Biochemist: The target is the protein component of ribonuclease P from Desulfobacterales, and the binder is a nanobody.

Target: MRRTFTKTDRLRKSQEFKALSKKGKRHFSKLFIIICQKNNASRSRLGITVSKKVGKAVTRNRIKRIIRNFFRLNRHFLKESLDINVIARKASGEAEATAMCNQLEEWIKKVSDTRQE

Starting binder: QVQLVESGGALVQPGGSLRLSCAASGFTFSIRDSRWYRQAPGKEREWVAGILGLVGFKSYEDSVEGRFTISRDDARNTVYLQMNSLKPEDTAVYYCTKVAVNLRTLELLDYWGQGTQVTVSS

Here is the predicted structure of the unmutated complex.
């Protein structure tokens, strides 16, 4: 059964991105900067930021699709409901899907380990 | 062509143990996770446990944590679920699932087995 990524699964408003940027916890990796914070909703919400410096529209859309699919398929590994902004760094424009998945998986482990502390 | 085959489901008494296996074949993809779901009669399918990524991060649904252990044998492409201290509410069809990157389409897809029945009855 395929799950569609809906509007309720997305950060949408500029104010939401701004608030997250100011108060969220940052995780840095070679391909991404991931900013996250607990929310009071029943589900995590995902924002994706891919500036034009990363590549052409085709490349940027591919990166967004990989990140969206990663979260849609792996949401159960996050026990808390989080607001998340994944910022693609320039290096992601040349990255393969497996490298992107590796770094997103490392972030999930790190954010889950911090919760246990 | 990807195939997932679960085995090990049986009828056991409360307090008993079972070990489920999930053998994968036909994967030419980058496997990203392995997961177990279950569905009790009249209930929605629920997540039970999973192993994520090469780092092997494990996570469990709250009601099974401490009783169930997920593990994997990468050489055999097999994932296991050791279920201890079984309770009647653990009765369900248990499904193995995997997420993989299709190296040709660059898409993440999930794959499901047909399930194995676990019955815990007094």
């Amino acid at each position: 059964m395929r799950r569609t990524f809906t509007k309720t699964d997305r950060l949408r408003k500029s104010q939401e991105f701004k608030a997250l940027s100011k108060k969220g916890k940052r995780h840095f990796s070679k391909l991404f900067i991931i900013i996250c914070q607990k929310n009071n909703a029943s589900r995590s919400r995902l924002g994706i930021t891919v500036s034009k410096k990363v590549g052409k529209a085709v490349t940027r859309n591919r990166i967004k699709r990989i990140i969206r699919n990663f979260f849609r398929l792996n949401r159960h590994f996050l026990k808390e409901s989080l607001d998340i902004n994944v910022i693609a760094r320039k290096a992601s424009g040349e990255a393969e899907a497996t490298a992107m998945c590796n770094q997103l998986e490392e972030w999930i482990k790190k954010v889950s380990d911090t919760r246990q502390e | 062509q990807v195939q997932l085959v679960e085995s090990g489901g049986a009828l056991v008494q409360p307090g008993g143990s079972l070990r489920l296996s999930c053998a994968a074949s036909g994967f030419t993809f980058s496997i990203r996770d392995s997961r177990w779901y279950r569905q009790a009669p009249g209930k929605e399918r629920e997540w039970v446990a999973g192993i994520l990524g090469l780092v092997g991060f494990k996570s469990y649904e709250d009601s099974v944590e401490g009783r169930f252990t997920i593990s994997r044998d990468d050489a055999r492409n097999t994932v296991y679920l050791q279920m201890n201290s079984l309770k009647p509410e653990d009765t369900a069809v248990y499904y193995c699932t995997k997420v993989a990157v299709n190296l040709r389409t660059l898409e993440l897809l999930d794959y499901w087995g047909q399930g194995t029945q676990v019955t815990v009855s007094s």

Where is the site?

Structural biologist: It is a largely helical surface, where the target's hydrophobic Phe70, Leu73, Phe77 and Ile108 lie among charged residues such as Arg62, Lys79 and Glu105. Every structure and binding effect here is computed, not measured. Numbering is sequential along each chain and follows no antibody scheme.

Biochemist: Each step mutates the best binder so far, the incumbent. Would leucine 52 to tyrosine, in CDR2, hold the target more firmly?

Structural biologist: No, far less firmly, by prediction. Leu52 rests against the target's Phe77, Glu105 and Ile108. The variant cannot be placed reliably, so crowding by the larger ring is only a guess.

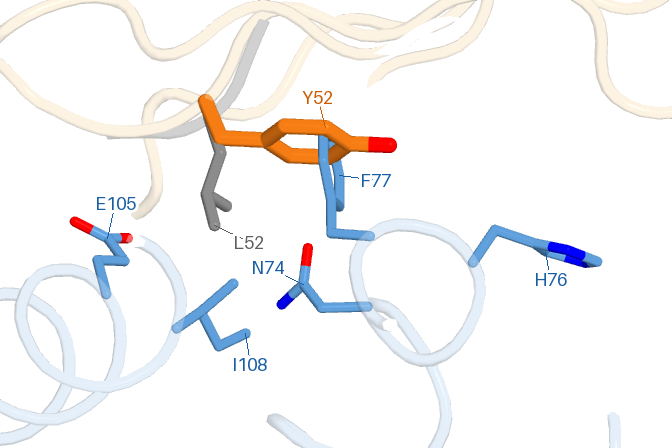
Leucine 52 (gray) to tyrosine (orange), overlaid on the earlier pose, with target Phe77, Glu105 and Ile108 (blue). Only one of the repeated predictions is pictured each time, with dashes for its possible hydrogen bonds; the description keeps to bonds found in a majority of the models.

Biochemist: Is phenylalanine 57 to histidine, also in CDR2, worse at binding?

Structural biologist: No, it is predicted to be equivalent. Phe57 lies against target Phe77, Ile108, Lys109 and Ser112. Histidine keeps Phe77 and hydrogen-bonds to Ser112, perhaps offsetting lost packing. A tie leaves the incumbent in place.

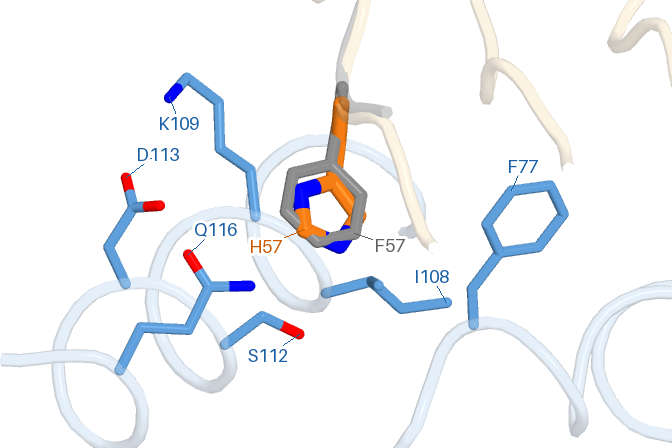
Phenylalanine 57 to histidine, with target Phe77, Ile108, Lys109 and Ser112.

Biochemist: Does glycine 50 to phenylalanine, in CDR2, tighten binding?

Structural biologist: No, predicted binding is far weaker. Gly50 just grazes target Phe77, and the variant has no trustworthy binding orientation. There may be no room for a ring.

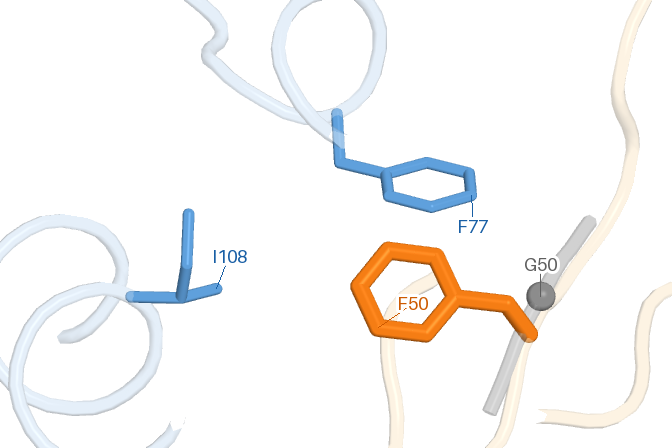
Glycine 50 to phenylalanine, with target Phe77 and Ile108.

Biochemist: How does predicted affinity respond to phenylalanine 57 to glutamine?

Structural biologist: It holds steady. Glutamine only brushes target Phe77, Lys109 and Ser112, and binder Asp62 loses its salt bridge to target Lys79. The ring's packing seems dispensable, though Phe57 stays.

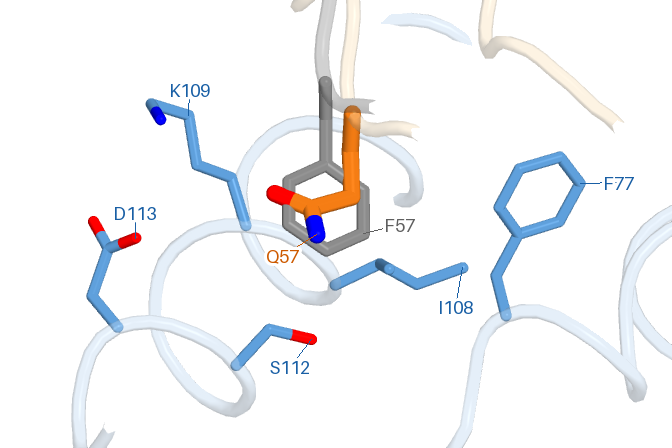
Phenylalanine 57 to glutamine, with target Phe77, Lys109 and Ser112.

Biochemist: Would you expect leucine 106 to aspartate, in CDR3, to destabilise the complex?

Structural biologist: No, the complex is predicted to be stabilised, and this becomes the incumbent. Leucine hardly reaches target Arg62 and Ile66. Aspartate forms a salt bridge with Arg62 and a hydrogen bond to the target's Ala97 backbone, which apparently outweigh having the target's negative Glu96 nearby.

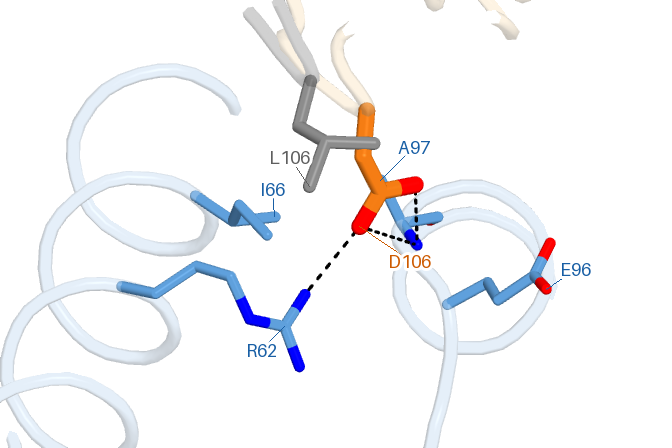
Leucine 106 to aspartate, with target Arg62, Ile66, Glu96 and Ala97.

Biochemist: Would phenylalanine 57 to glutamate give a firmer hold?

Structural biologist: No, the modelled hold is about as firm as before. Glutamate trades the ring's packing for a hydrogen bond to target Ser112 and sits near the like charge of target Asp113. The incumbent stands.

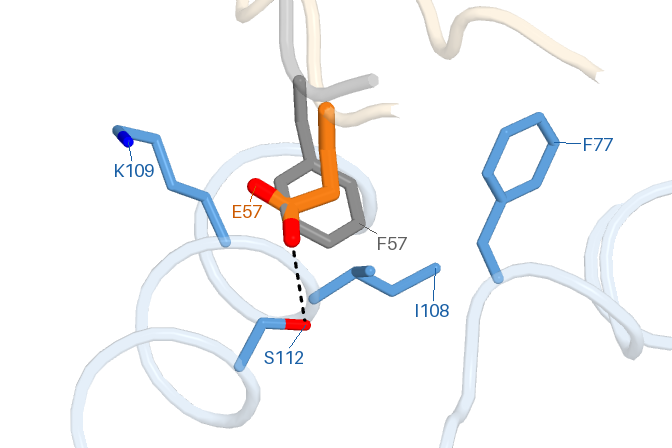
Phenylalanine 57 to glutamate, with target Phe77, Ile108 and Ser112.

Biochemist: Is the glycine 50 to methionine variant a worse binder than the incumbent?

Structural biologist: Yes, far worse in the prediction. Methionine presses against target Phe77, which glycine only skims, while binder Asp33 loses contact with that ring. Added bulk here probably disturbs the surrounding fit.

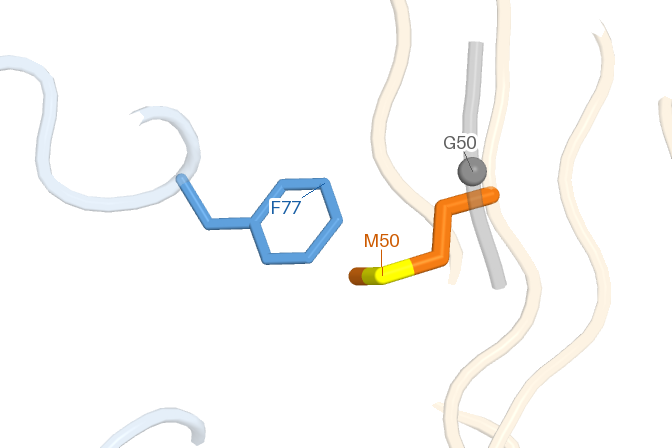
Glycine 50 to methionine, with target Phe77.

Biochemist: Does aspartate 106 to valine bind more tightly?

Structural biologist: No, less tightly, as computed. Valine still touches target Ala97, but its side chain can neither hydrogen-bond to that backbone nor pair with target Arg62. This supports a polar explanation for the benefit of Asp106, which stays.

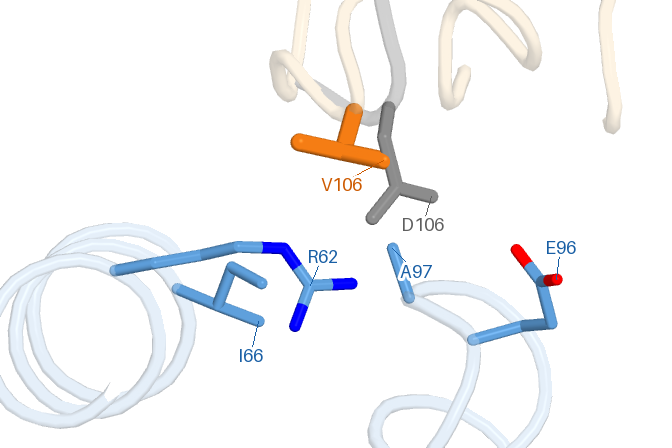
Aspartate 106 to valine, with target Arg62, Glu96 and Ala97.

Biochemist: Describe the change in predicted affinity from leucine 108 to isoleucine, in CDR3.

Structural biologist: There is essentially none. Binder Leu108 nestles against target Asn69, Phe70, Leu73 and Cys101. Isoleucine keeps Phe70 and Cys101 and reaches target Ile66, so a similar hydrophobic side chain seems to serve. Leucine remains.

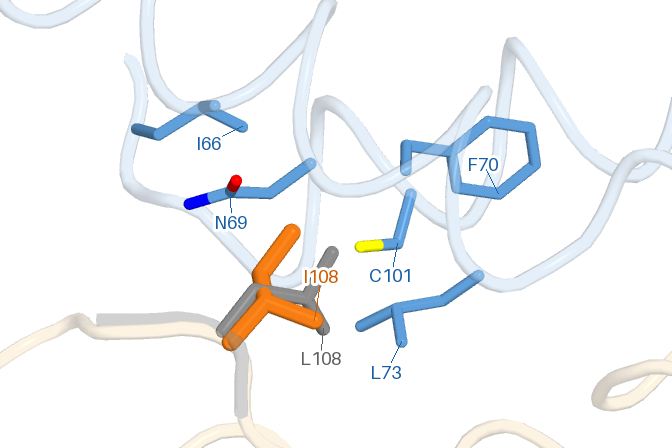
Leucine 108 to isoleucine, with target Ile66, Phe70, Leu73 and Cys101.

Biochemist: Would leucine 108 to histidine destabilise the complex?

Structural biologist: Yes, that is the prediction. Histidine touches target Ile66, Asn69 and Leu73 but gives up Phe70 and Cys101, which both leucine and isoleucine reach. A polar ring probably suits that greasy patch less well.

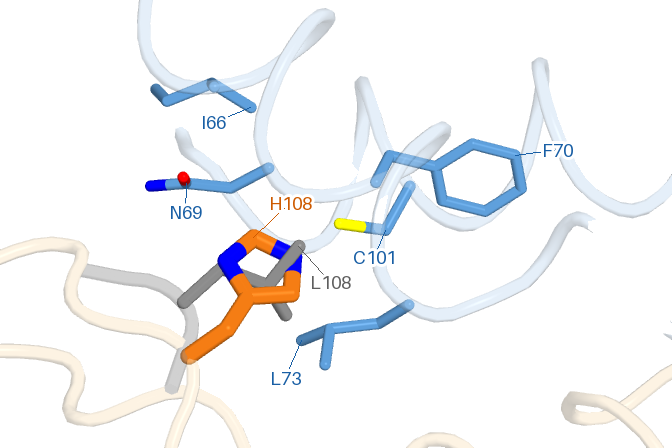
Leucine 108 to histidine, with target Ile66, Asn69, Phe70, Leu73 and Cys101.

Biochemist: With leucine 52 to phenylalanine, would the binder hold on more firmly?

Structural biologist: No, less firmly in the model. The ring keeps leucine's partners and adds target Phe70 and Asn74, while binder Asp62 loses its salt bridge to target Lys79. Accommodating the ring may cost more than its extra packing returns.

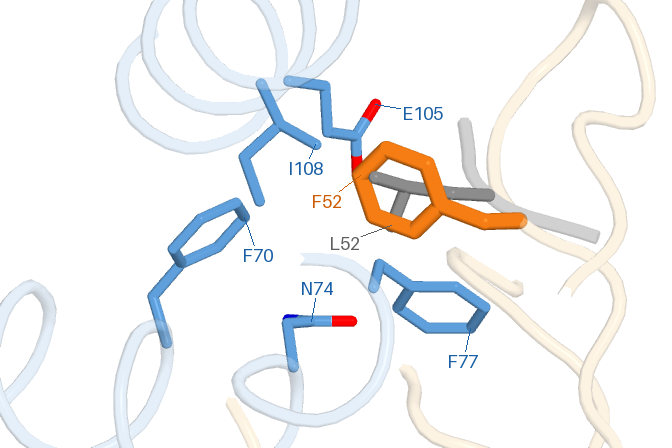
Leucine 52 to phenylalanine, with target Phe70, Asn74, Phe77, Glu105 and Ile108.

Biochemist: Is leucine 54 to tyrosine, in CDR2, worse for binding?

Structural biologist: No, it is predicted to be better, and Tyr54 joins Asp106 in the incumbent. Leucine scarcely meets target Asn102 and Glu105. Tyrosine lies against target Asn102 and Glu106, and the backbones of binder Tyr54 and Val55 both hydrogen-bond to Glu105. The loop may sit more snugly on the helix.

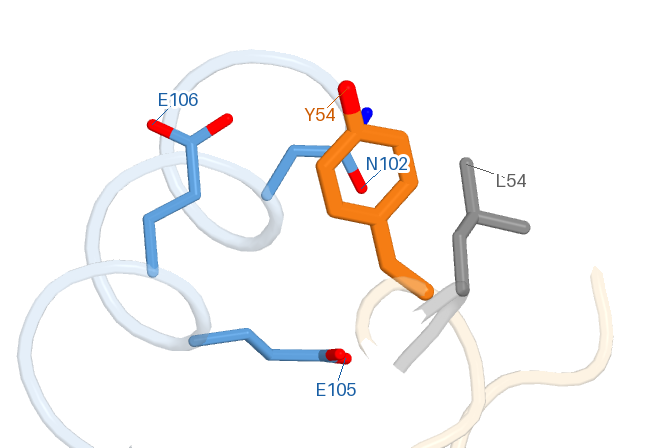
Leucine 54 to tyrosine, with target Asn102, Glu105 and Glu106.

Biochemist: Does aspartate 33 to alanine, in CDR1, bind more tightly than that?

Structural biologist: Yes, more tightly by prediction, so Ala33 is carried forward. Aspartate sits close to target Glu105, negative beside negative. Alanine removes that charge and contacts target Phe77, so relief of repulsion is a plausible reason.

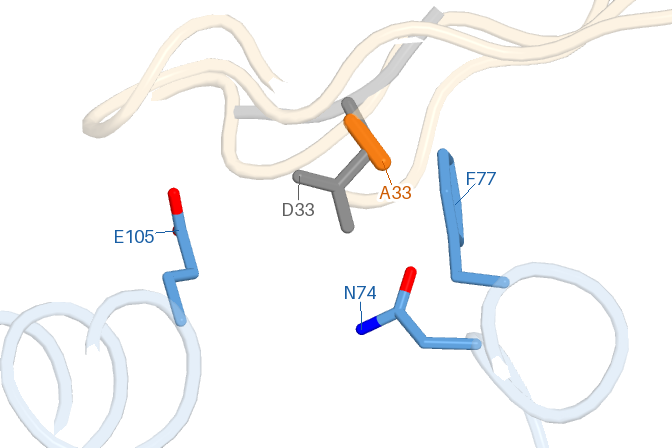
Aspartate 33 to alanine, with target Asn74, Phe77 and Glu105.

Biochemist: What happens to predicted affinity on returning tyrosine 54 to leucine?

Structural biologist: It holds steady. Tyrosine's contacts with target Asn102 and Glu106 disappear, as do the loop's backbone hydrogen bonds to target Glu105. The contacts don't explain why this costs nothing evident now that Ala33 is present. The incumbent keeps Tyr54.

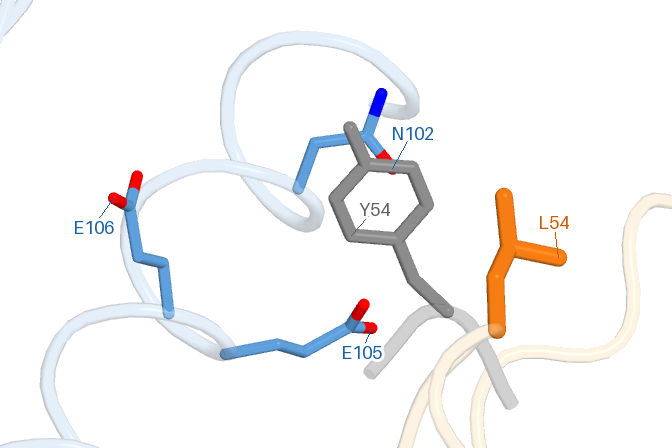
Tyrosine 54 to leucine, with target Asn102, Glu105 and Glu106.

Biochemist: Would you expect arginine 32 to isoleucine, in CDR1, to destabilise the complex?

Structural biologist: No, expected stability stays about the same. Arginine touches target Cys101, hydrogen-bonds to Asn102 and forms a salt bridge with Glu105. Isoleucine rests on target Phe70 and Cys101, perhaps replacing polar bonds with comparable hydrophobic contact. Arg32 stays.

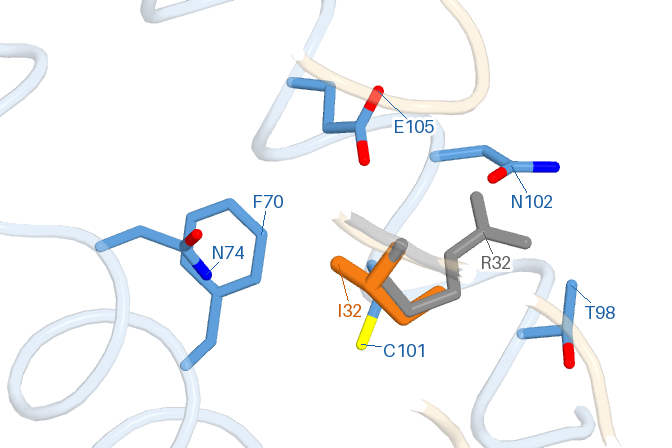
Arginine 32 to isoleucine, with target Phe70, Cys101, Asn102 and Glu105.

Biochemist: On this incumbent, would leucine 52 to tyrosine hold the target more firmly?

Structural biologist: No, the predicted hold is weaker. Tyrosine meets target Asn74 and Phe77 but loses Glu105 and Ile108, and binder Ala33 and Tyr54 shed contacts too. An aromatic ring here seems to unsettle its neighbours.

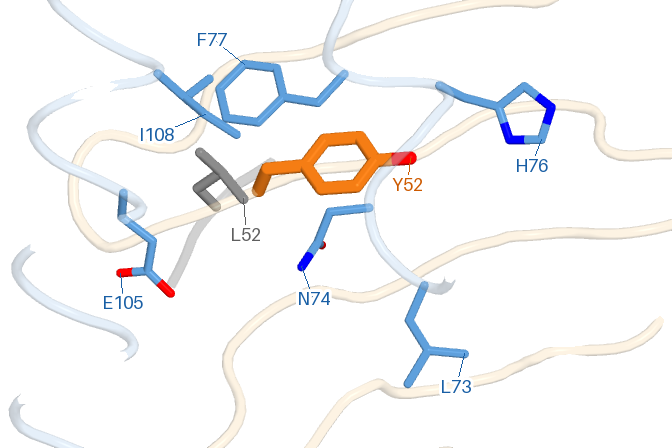
Leucine 52 to tyrosine, with target Asn74, Phe77, Glu105 and Ile108.

Biochemist: Is valine 101 to tyrosine, in CDR3, worse at binding?

Structural biologist: No, it is computed to be equivalent. Valine touches target Ala97 and Thr98, and tyrosine only Ala97. Binder Asp106 leaves Ala97 but gains a salt bridge to target Arg65, possibly an even trade. Val101 remains.

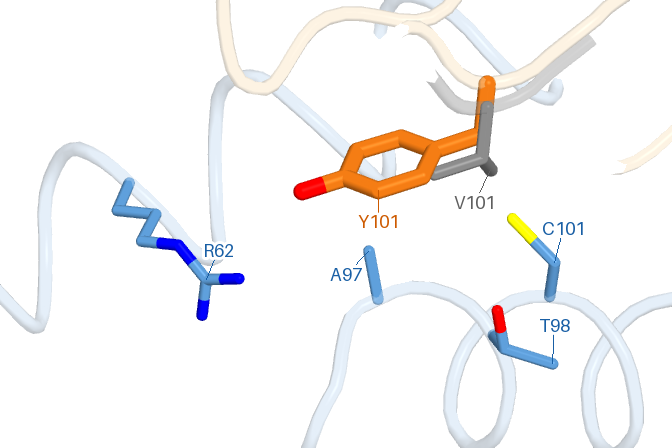
Valine 101 to tyrosine, with target Arg62, Ala97 and Thr98.

Biochemist: Does leucine 103 to aspartate, in CDR3, bind more tightly?

Structural biologist: No, about as tightly in the prediction. Leucine makes only glancing contact with target Thr98, whereas aspartate hydrogen-bonds to Thr98 and the target's Ala97 backbone. However, it approaches the target's negative Glu96, and binder Asp106 loses its own bond to Ala97, so the effects may cancel. Leu103 stays.

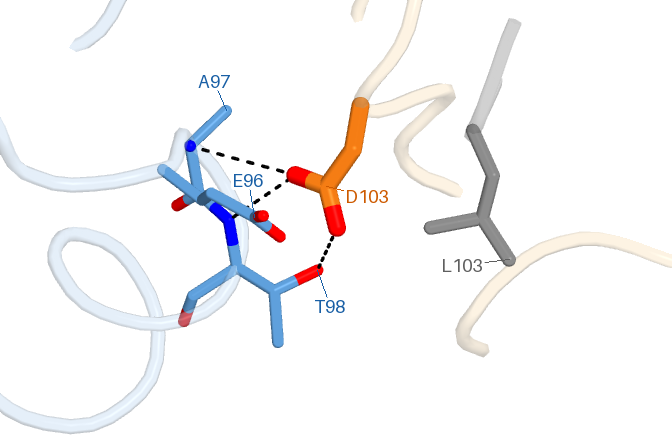
Leucine 103 to aspartate, with target Glu96, Ala97 and Thr98.

Biochemist: Which design ranks best overall?

Structural biologist: The one combining leucine 106 to aspartate, leucine 54 to tyrosine and aspartate 33 to alanine. It is predicted to bind far better than the start, with a confidently modelled interface.

Its sequence is: QVQLVESGGALVQPGGSLRLSCAASGFTFSIRASRWYRQAPGKEREWVAGILGYVGFKSYEDSVEGRFTISRDDARNTVYLQMNSLKPEDTAVYYCTKVAVNLRTDELLDYWGQGTQVTVSS

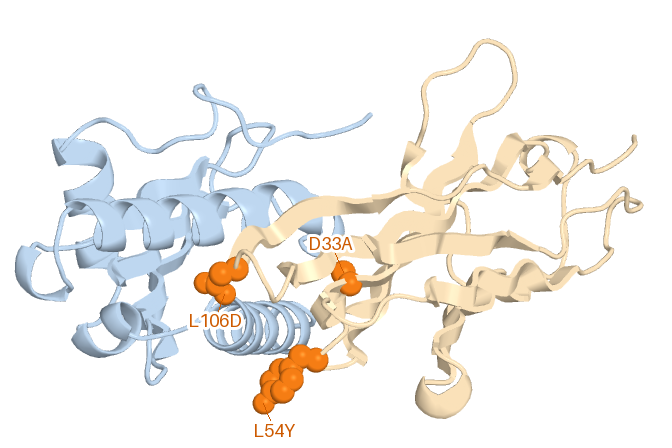
The final complex, with the target pale blue, the binder pale orange and side chains that differ from the start as orange spheres.

Biochemist: What does this target want from a binder?

Structural biologist: The predictions favor a compact, nonpolar fit around target Phe77, supplied by binder Ala33, Gly50 and Leu52. In CDR3, they favor leucine or isoleucine at 108, against target Phe70 and Cys101, and aspartate at 106, facing target Arg62 and the Ala97 backbone.

Tyrosine at binder position 54 helps in one background, but leucine does as well once Ala33 is present. Position 57 accepts several polar replacements despite its ring's broad contact, and positions 32, 101 and 103 each tolerate the one alternative tried.

The predictions argue against bulky side chains at binder position 50, aromatic rings at 52, histidine at 108, a hydrophobic residue in place of Asp106, and a negative charge at 33 beside target Glu105.